The target is a DUF6527 family protein from Acinetobacter.

Target sequence: MKVQDFDGWYEHKCPGCNELHFIAVDEPFENGQQWTFNRDVNKPTFSPSINIVGKCHYFIKDGFIQYCSDSKHELAGQTIELPDMG

Starting nanobody, numbered sequentially along the chain: QVQLQESGGGLVQAGGSLRLSCKASGITVNTYLMTWYRQAPGKERELVALIDSSGKIFTVDSVKGRFTISRDNVQNTVYLEMNNLKPEDTAVYYCNAYDTDNGVNYWGQGTQVTVSS

Predicted starting complex, target first:
């Protein structure tokens, strides 16, 4: 599976940042951020984009991570398959 | 500057207990998503338990009922109480603080837990 459920928040690997990120689906983060999710942990789609200002900006669609060109790492502008969580 | 320092690991017999501590500086533990991860030899790092800023707790099924995450906002410290330890709990345990606004993870250096049979 490419994302893992932790009580309505979903964790994924970000190859661009080399970090783990959480996405709030069933409950928002305290700052009010919340995403929609297609409920497919093997081909996840989240909406809207994930934007970590000044670091990483991307979409997750159909199990692929699509980095926007304003990302601050070597994968900016590239689309790659989301890694498995293990 | 964010720093997380784990302590409380060690060698313990199966069925025993340990309490891990994660002392934080540069952040306040009650405003971050605080998580314990572990990594056993030859395995990927896995999430064990988390506590969010509202006090919501999640614990993975393999340790549910045996491990308890908690925090002390005065000491700025997160704990993992581990009871009824099993050899499969042997791992390096890492504290993590996740900034939900900025998507940044801060990691401690880890503390070794070894459970002998």
């Amino acid at each position: 599976m490419k994302v893992q459920d932790f009580d309505g928040w979903y964790e994924h690997k970000c190859p661009g940042c080399n970090e783990l990120h959480f996405i709030a689906v069933d409950e928002p983060f305290e700052n009010g951020q919340q995403w929609t999710f297609n409920r497919d942990v093997n081909k996840p789609t989240f909406s809207p984009s994930i934007n970590i200002v000044g670091k990483c900006h991307y979409f997750i669609k159909d199990g692929f991570i699509q980095y926007c060109s304003d990302s601050k790492h070597e994968l900016a502008g590239q689309t790659i398959e989301l890694p498995d969580m293990g | 500057q964010v720093q997380l320092q784990e302590s409380g690991g060690g060698l313990v017999q199966a069925g025993g207990s340990l309490r891990l501590s994660c002392k934080a500086s540069g952040i306040t533990v009650n405003t971050y998503l605080m998580t314990w991860y572990r990594q056993a030899p030859g395995k990927e790092r896995e999430l064990v338990a988390l506590i969010d800023s509202s006090g919501k707790i999640f614990t993975v099924d393999s340790v549910k009922g045996r491990f308890t995450i908690s925090r002390d906002n005065v000491q700025n410290t997160v704990y993992l109480e581990m009871n009824n330890l099993k050899p499969e709990d042997t791992a390096v345990y890492y504290c993590n603080a996740y900034d939900t606004d900025n998507g940044v993870n801060y990691w401690g250096q880890g503390t070794q837990v070894t459970v002998s049979s």

All structures and binding effects described here come from computational prediction, not from experiment.

## Step 1: Positions 56, 58 and 100

With aspartate in place of the nanobody's Lys56, leucine in place of Phe58 and methionine in place of Thr100, the design is predicted to bind much more weakly. No reliable pose emerges. Lys56 forms salt bridges with the target's Asp7 and Glu27, which would probably repel an aspartate, though the other substitutions may also contribute. The starting design remains the baseline.

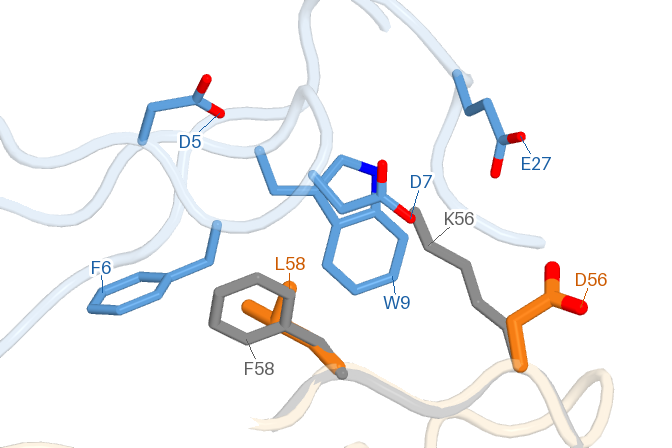
Aspartate 56 and leucine 58 overlaid on the earlier pose near target Phe6, Asp7 and Glu27, with old side chains gray, new ones orange and target residues blue. The close-ups each come from a single predicted structure, whose polar contacts are dashed; the text goes by what most predictions agree on, which may be fewer bonds.

## Step 2: Positions 33, 98 and 104

Tryptophan in place of Leu33, phenylalanine in place of Tyr98 and aspartate in place of Val104 make the modelled interaction far weaker, leaving its geometry uncertain. Leu33 lies against the target's Trp9 and Phe22, where tryptophan may be too bulky. Tyr98 hydrogen-bonds to the backbone of that same Phe22, presumably through the hydroxyl that phenylalanine lacks.

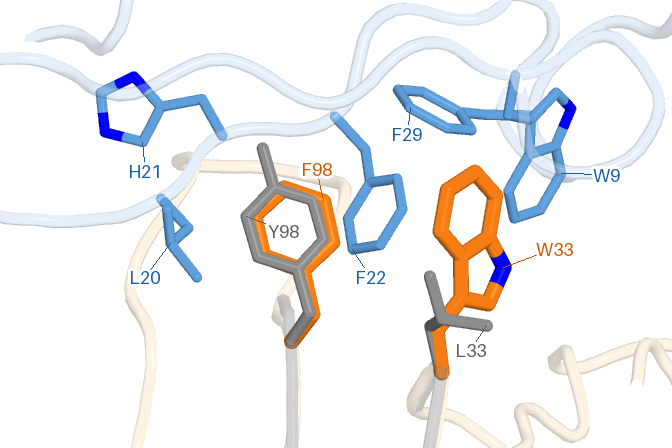
Phenylalanine 98 and tryptophan 33 overlaid on the earlier pose beside target Trp9, His21 and Phe22.

## Step 3: Positions 53, 101 and 105

For methionine in place of Ser53, glutamate in place of Asp101 and serine in place of Asn105, the predicted effect is negative. The original residues hydrogen-bond to the target: Ser53 to Glu30, Asp101 to Asn31, and Asn105 to Glu19 and the Leu20 backbone. The replacements may not sustain these bonds, but the variant has no dependable pose to check.

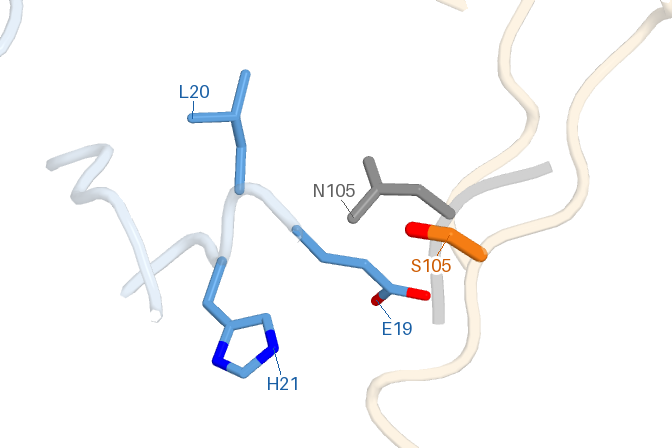
Serine in place of Asn105, near target Glu19, Leu20 and His21.

## Step 4: Positions 100, 101 and 105

Valine in place of Thr100, tyrosine in place of Asp101 and isoleucine in place of Asn105 are together predicted to strengthen binding greatly. The nanobody shifts position. Whereas Thr100 touched the target's Phe29, Val100 meets its Trp9, Phe22, Ile23 and Ala24. Tyr101 trades the bond to target Asn31 for packing on Ala24 and Phe29, and Ile105 trades asparagine's bonds for contact with target Glu19 and Ile52.

Gly103 switches its backbone hydrogen bond from target His21 to Val53, while Asp52 gains a bond to target Trp9 and Trp107 one to Glu19. Covering nonpolar surface with a more hydrophobic CDR3 plausibly outweighs the lost polar contacts, although no single substitution can be credited. This design becomes the baseline.

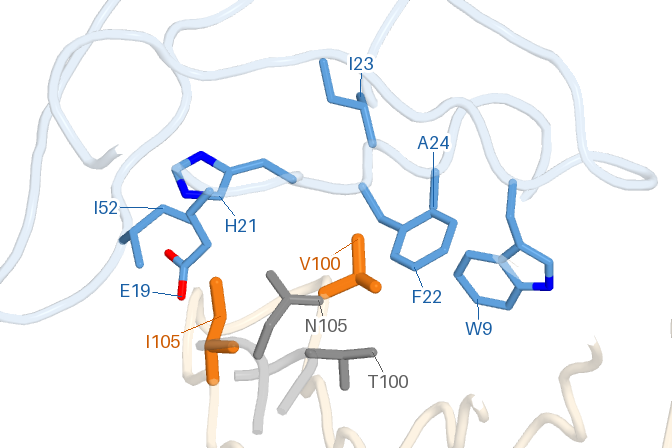
Valine 100 and isoleucine 105 with target Trp9, Glu19, Phe22, Ile23, Ala24 and Ile52.

## Step 5: Positions 52, 56 and 103

A variant with glycine in place of Asp52, leucine in place of Lys56 and glutamine in place of Gly103 is predicted to bind much worse. Gly52 loses the target's Trp9, and Leu56 rests on its Phe6 and Asp7 without lysine's hydrogen bond. Gln103 reaches target Phe22 and Trp35, but the backbone bond to Val53 disappears. The pose moves, also separating the nanobody's Tyr37 from target Glu11 and Leu20. The new contacts apparently cannot compensate.

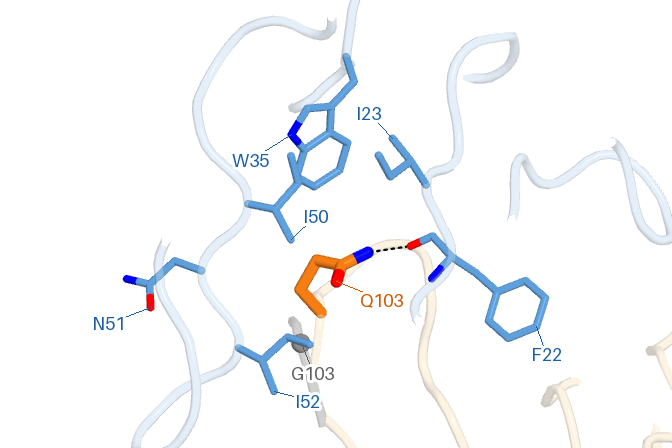
Glutamine in place of Gly103, near target Phe22, Trp35 and Ile52.

## Step 6: Positions 33, 50 and 98

The modelled interaction gets much weaker with isoleucine in place of Leu33, arginine in place of Leu50 and glutamine in place of Tyr98. The prediction settles on no clear arrangement. Both leucines cover the target's Trp9, and Tyr98 lies against its His21 and Phe22. Introducing a charge and removing a ring probably spoils the fit to this aromatic patch.

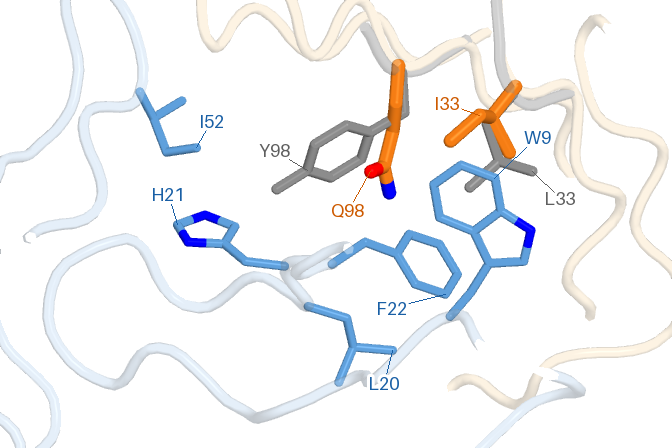
Glutamine 98 and isoleucine 33 overlaid on the earlier pose beside target Trp9, His21 and Phe22.

## Step 7: Positions 57, 98 and 101

Tryptophan in place of Ile57, phenylalanine in place of Tyr98 and isoleucine in place of Tyr101 have a strongly negative predicted effect. Position 57 only grazes the target's Asp7 with either side chain. Phe98 still touches target Phe22 but loses the bond to its backbone, consistent with a role for the tyrosine hydroxyl. Ile101 keeps target Phe29 while exchanging Ala24 for Asn31 and Gln33, and the neighbouring Val100 leaves target Phe22 and Ile23 for Phe29 and Trp35.

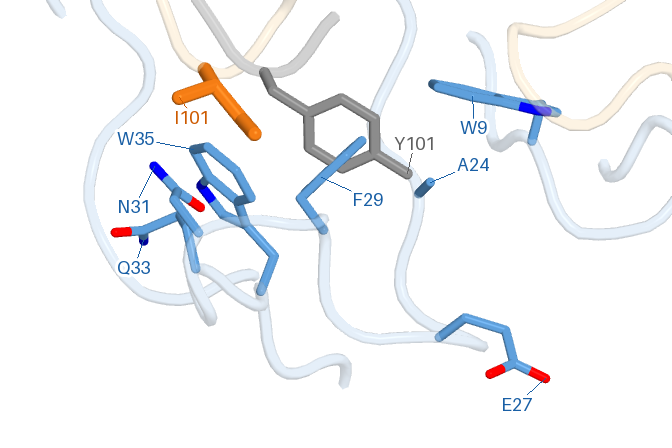
Isoleucine in place of Tyr101, among target Ala24, Phe29, Asn31 and Gln33.

## Step 8: Positions 98, 101 and 103

With serine in place of Tyr98, glutamate in place of Tyr101 and alanine in place of Gly103, the nanobody is predicted to bind far more weakly. Its placement is uncertain. The rings that covered the target's Phe22 and Phe29 are gone, and alanine may restrict the backbone conformation that lets Gly103 bond to target Val53.

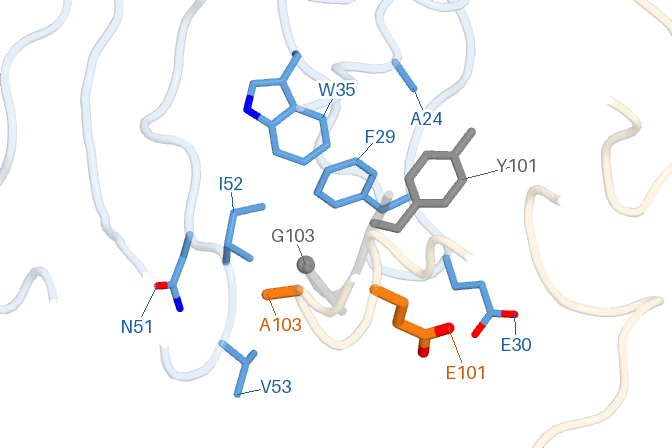
Alanine 103 and glutamate 101 overlaid on the earlier pose near target Ala24, Phe29 and Val53.

## Step 9: Positions 33, 57 and 101

Methionine in place of Leu33, tyrosine in place of Ile57 and proline in place of Tyr101 are predicted to weaken binding sharply. Met33 retains the target's Trp9 and Phe22, Tyr57 makes no lasting contact, and Pro101 keeps target Phe29 but not Ala24. The pose shifts, pulling the framework's Tyr37 from target Glu11 and Leu47 from target Phe22. Proline may reshape the loop, but the contacts do not identify the cause.

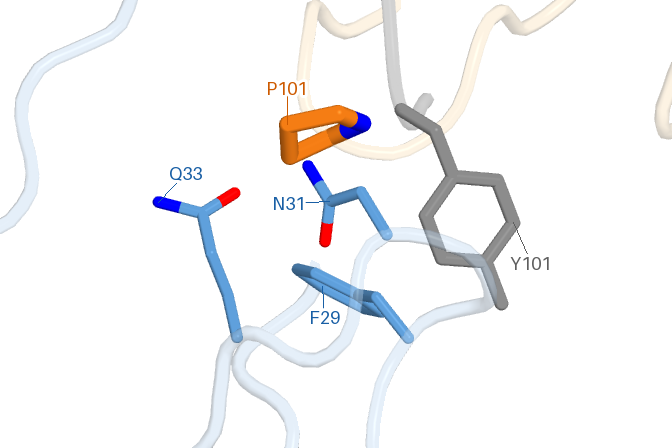
Proline in place of Tyr101, with the old binder overlaid on the new pose, near target Phe29, Asn31 and Gln33.

## Step 10: Positions 33, 98 and 103

Combining lysine in place of Leu33, phenylalanine in place of Tyr98 and histidine in place of Gly103 gives a design predicted to bind far worse. No trustworthy pose results. Lysine brings a charge to a site against the target's Trp9 and Phe22, phenylalanine lacks tyrosine's hydrogen-bonding group, and histidine may crowd the approach to target Val53.

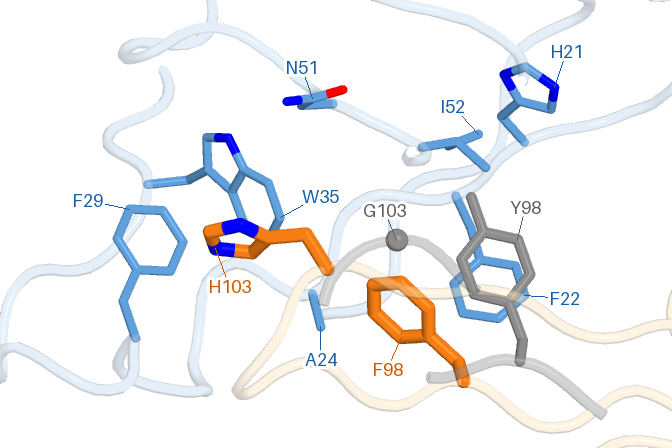
Phenylalanine 98 and histidine 103 near target His21, Phe22, Trp35 and Ile52.

## Step 11: Positions 32, 52 and 56

With aspartate in place of Tyr32, serine in place of Asp52 and arginine in place of Lys56, the design is predicted to bind much more tightly. Tyr32 had no consistent partner, whereas Asp32 touches the target's Phe29 and hydrogen-bonds to its Glu30 backbone. Ser52 stays against target Trp9, though without aspartate's hydrogen bond. Arg56 keeps lysine's bond to the target's Asp7 backbone and adds salt bridges to Asp7 and Glu27, along with packing on Trp9.

Arginine's flat, charged end suits a site where carboxylates adjoin an aromatic ring, and removing the charge at position 52 may help beside those acidic residues. Elsewhere, Ser54 bonds to target Glu27, Leu33 reaches target Phe29, and Val100 now lies against target Phe29, Trp35 and Ile52. The three substitutions are carried forward together as the new baseline.

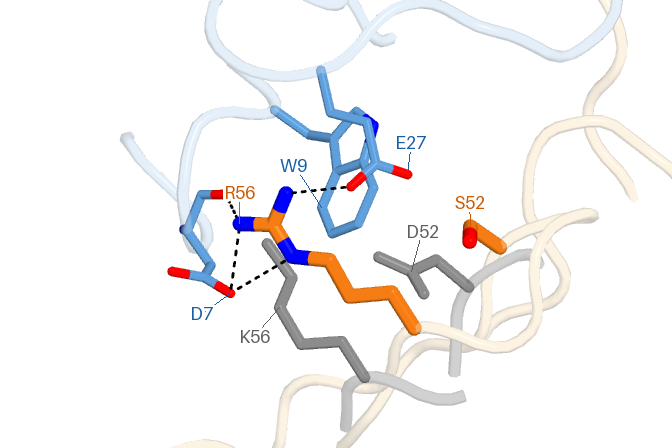
Arginine 56 and serine 52 with target Asp7, Trp9 and Glu27.

## Step 12: Positions 32, 52 and 53

Lysine in place of Asp32, aspartate in place of Ser52 and alanine in place of Ser53 make the modelled interaction much weaker. Lys32 loses the target's Phe29 and Glu30, Ala53 also loses Glu30, and Asp52 remains against target Trp9. As the pose shifts, Ser54 lets go of target Glu27. Lysine finds no steady partner despite the nearby glutamates, suggesting that local geometry matters more here than opposite charge.

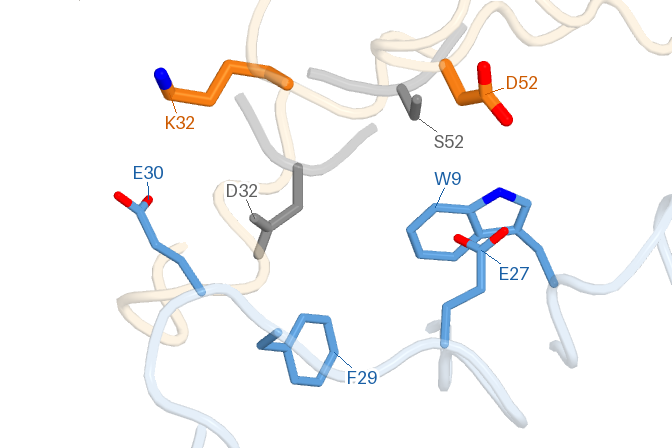
Aspartate 52 and lysine 32 near target Trp9, Glu27, Phe29 and Glu30.

## Step 13: Positions 32, 98 and 100

The predicted effect of serine in place of Asp32, aspartate in place of Tyr98 and leucine in place of Val100 is strongly negative. The pose is unresolved. In this baseline Tyr98 contacts the target's His21, Phe22, Phe29 and Ile52, a largely nonpolar setting ill suited to a short, charged side chain. Leucine preserves hydrophobicity at position 100, but its own effect cannot be separated.

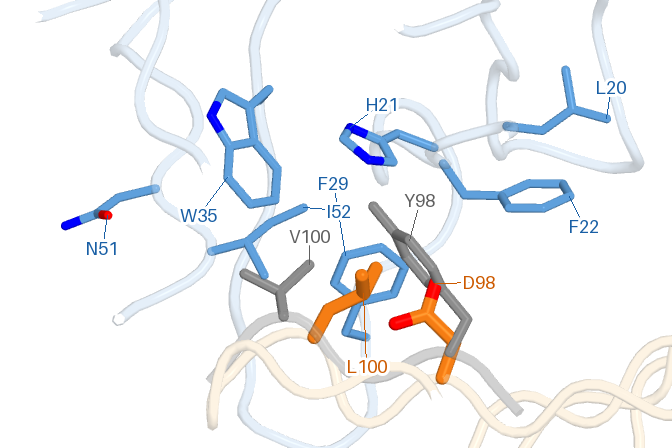
Leucine 100 and aspartate 98 near target Phe22, Phe29, Trp35 and Ile52.

## Step 14: Positions 35, 52 and 56

Given asparagine in place of Thr35, asparagine in place of Ser52 and valine in place of Arg56, the nanobody is predicted to bind much worse. It adopts no convincing pose. Thr35 only brushes the target's Phe22, and Ser52 rests on its Trp9. The clearest chemical loss is at position 56, where valine cannot form salt bridges with target Asp7 and Glu27.

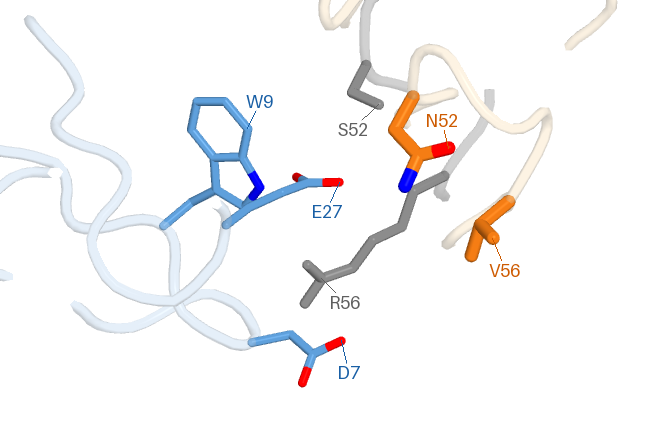
Valine 56 and asparagine 52 near target Asp7, Trp9 and Glu27.

## Step 15: Positions 52, 100 and 103

Asparagine in place of Ser52, glutamate in place of Val100 and leucine in place of Gly103 are predicted to weaken binding greatly, leaving the complex poorly defined. Glutamate would probably be costly to bury against the target's Phe29, Trp35 and Ile52. Leucine may also disturb the loop where the Gly103 backbone now bonds to target Lys55.

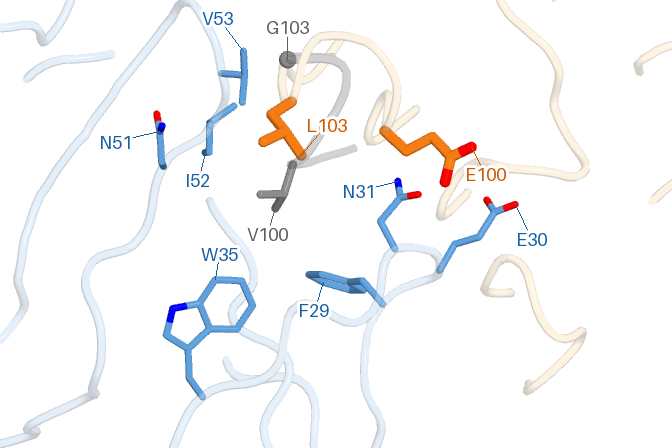
Glutamate 100 and leucine 103 overlaid on the earlier pose near target Phe29, Trp35, Ile52 and Val53.

## Step 16: Positions 32, 56 and 101

The modelled interaction becomes far weaker with glutamine in place of Asp32, lysine in place of Arg56 and aspartate in place of Tyr101. No secure pose is found. Lysine keeps the charge but may cover the target's Trp9 less well, glutamine may miss its Glu30 backbone, and aspartate removes the ring touching its Asn31. Lys56 and Asp101 both occur in the well-defined starting interface, so their effects may depend on context.

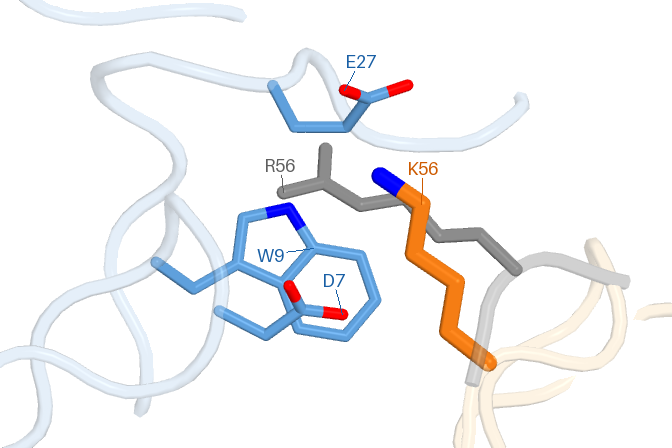
Lysine in place of Arg56, near target Asp7, Trp9 and Glu27.

## Step 17: Positions 30, 32 and 98

A design with threonine in place of Asn30, lysine in place of Asp32 and valine in place of Tyr98 is predicted to bind much more weakly. Its orientation is uncertain. Asn30 makes only marginal contact with the target's Glu30, so the other positions are likelier causes. Lysine reverses the charge at position 32, and valine offers neither tyrosine's reach nor a side-chain bond to the target's Phe22 backbone.

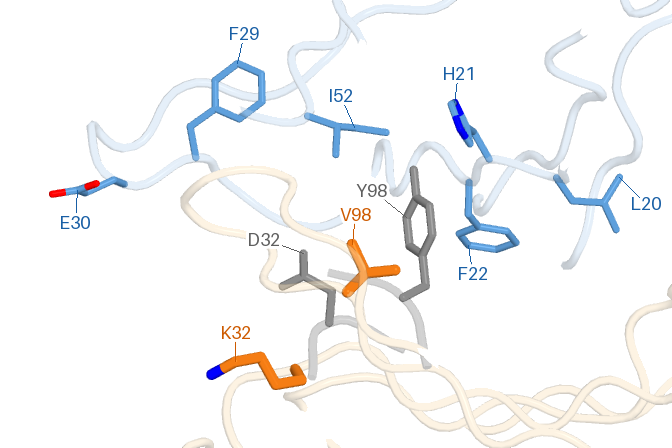
Valine 98 and lysine 32 near target His21, Phe22, Phe29 and Glu30.

## What the predictions favor

The best design is that of step 11, which includes the substitutions of step 4. Its interface is confidently modelled, and it is predicted to bind far better than the starting nanobody.

Final sequence: QVQLQESGGGLVQAGGSLRLSCKASGITVNTDLMTWYRQAPGKERELVALISSSGRIFTVDSVKGRFTISRDNVQNTVYLEMNNLKPEDTAVYYCNAYDVYNGVIYWGQGTQVTVSS

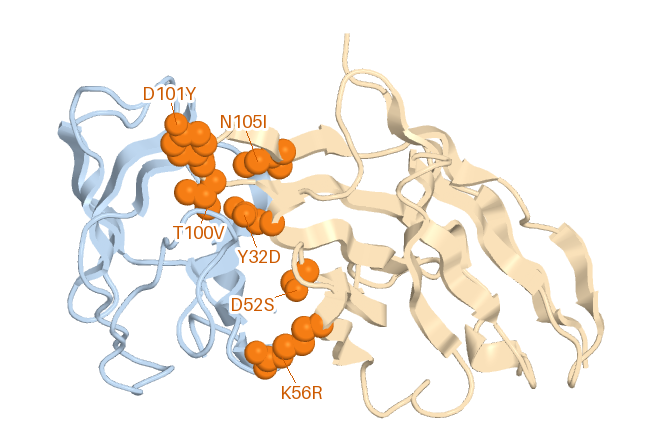
The final complex, with the target pale blue, the nanobody pale orange and side chains that differ from the start as orange spheres.

The predictions favor hydrophobic coverage of the target's Trp9, Phe22, Phe29, Trp35 and Ile52, supplied by the nanobody's Leu33, Leu50, Tyr98, Val100 and Ile105. Tyr98 combines an aromatic ring with a backbone-directed hydrogen bond, and every variant replacing it is predicted to bind worse. Tyrosine at 101 and flexible glycine at 103 complete the favored loop.

Around this core, the preferred nanobody has arginine at 56 for target Asp7, Glu27 and Trp9, a small neutral serine at 52, and aspartate at 32 for the target's Glu30 backbone. Its framework also contributes: Tyr37 bonds to target Glu11, Glu44 to Lys13 and Trp107 to Glu19, while Leu47 joins Phe58 of CDR2 against target Phe6.

The models disfavor charges at nanobody positions 33, 50, 98 and 100, loss of the positive charge at 56, lysine at 32 and added bulk at 103. Because substitutions always come in groups, each of these preferences is an inference.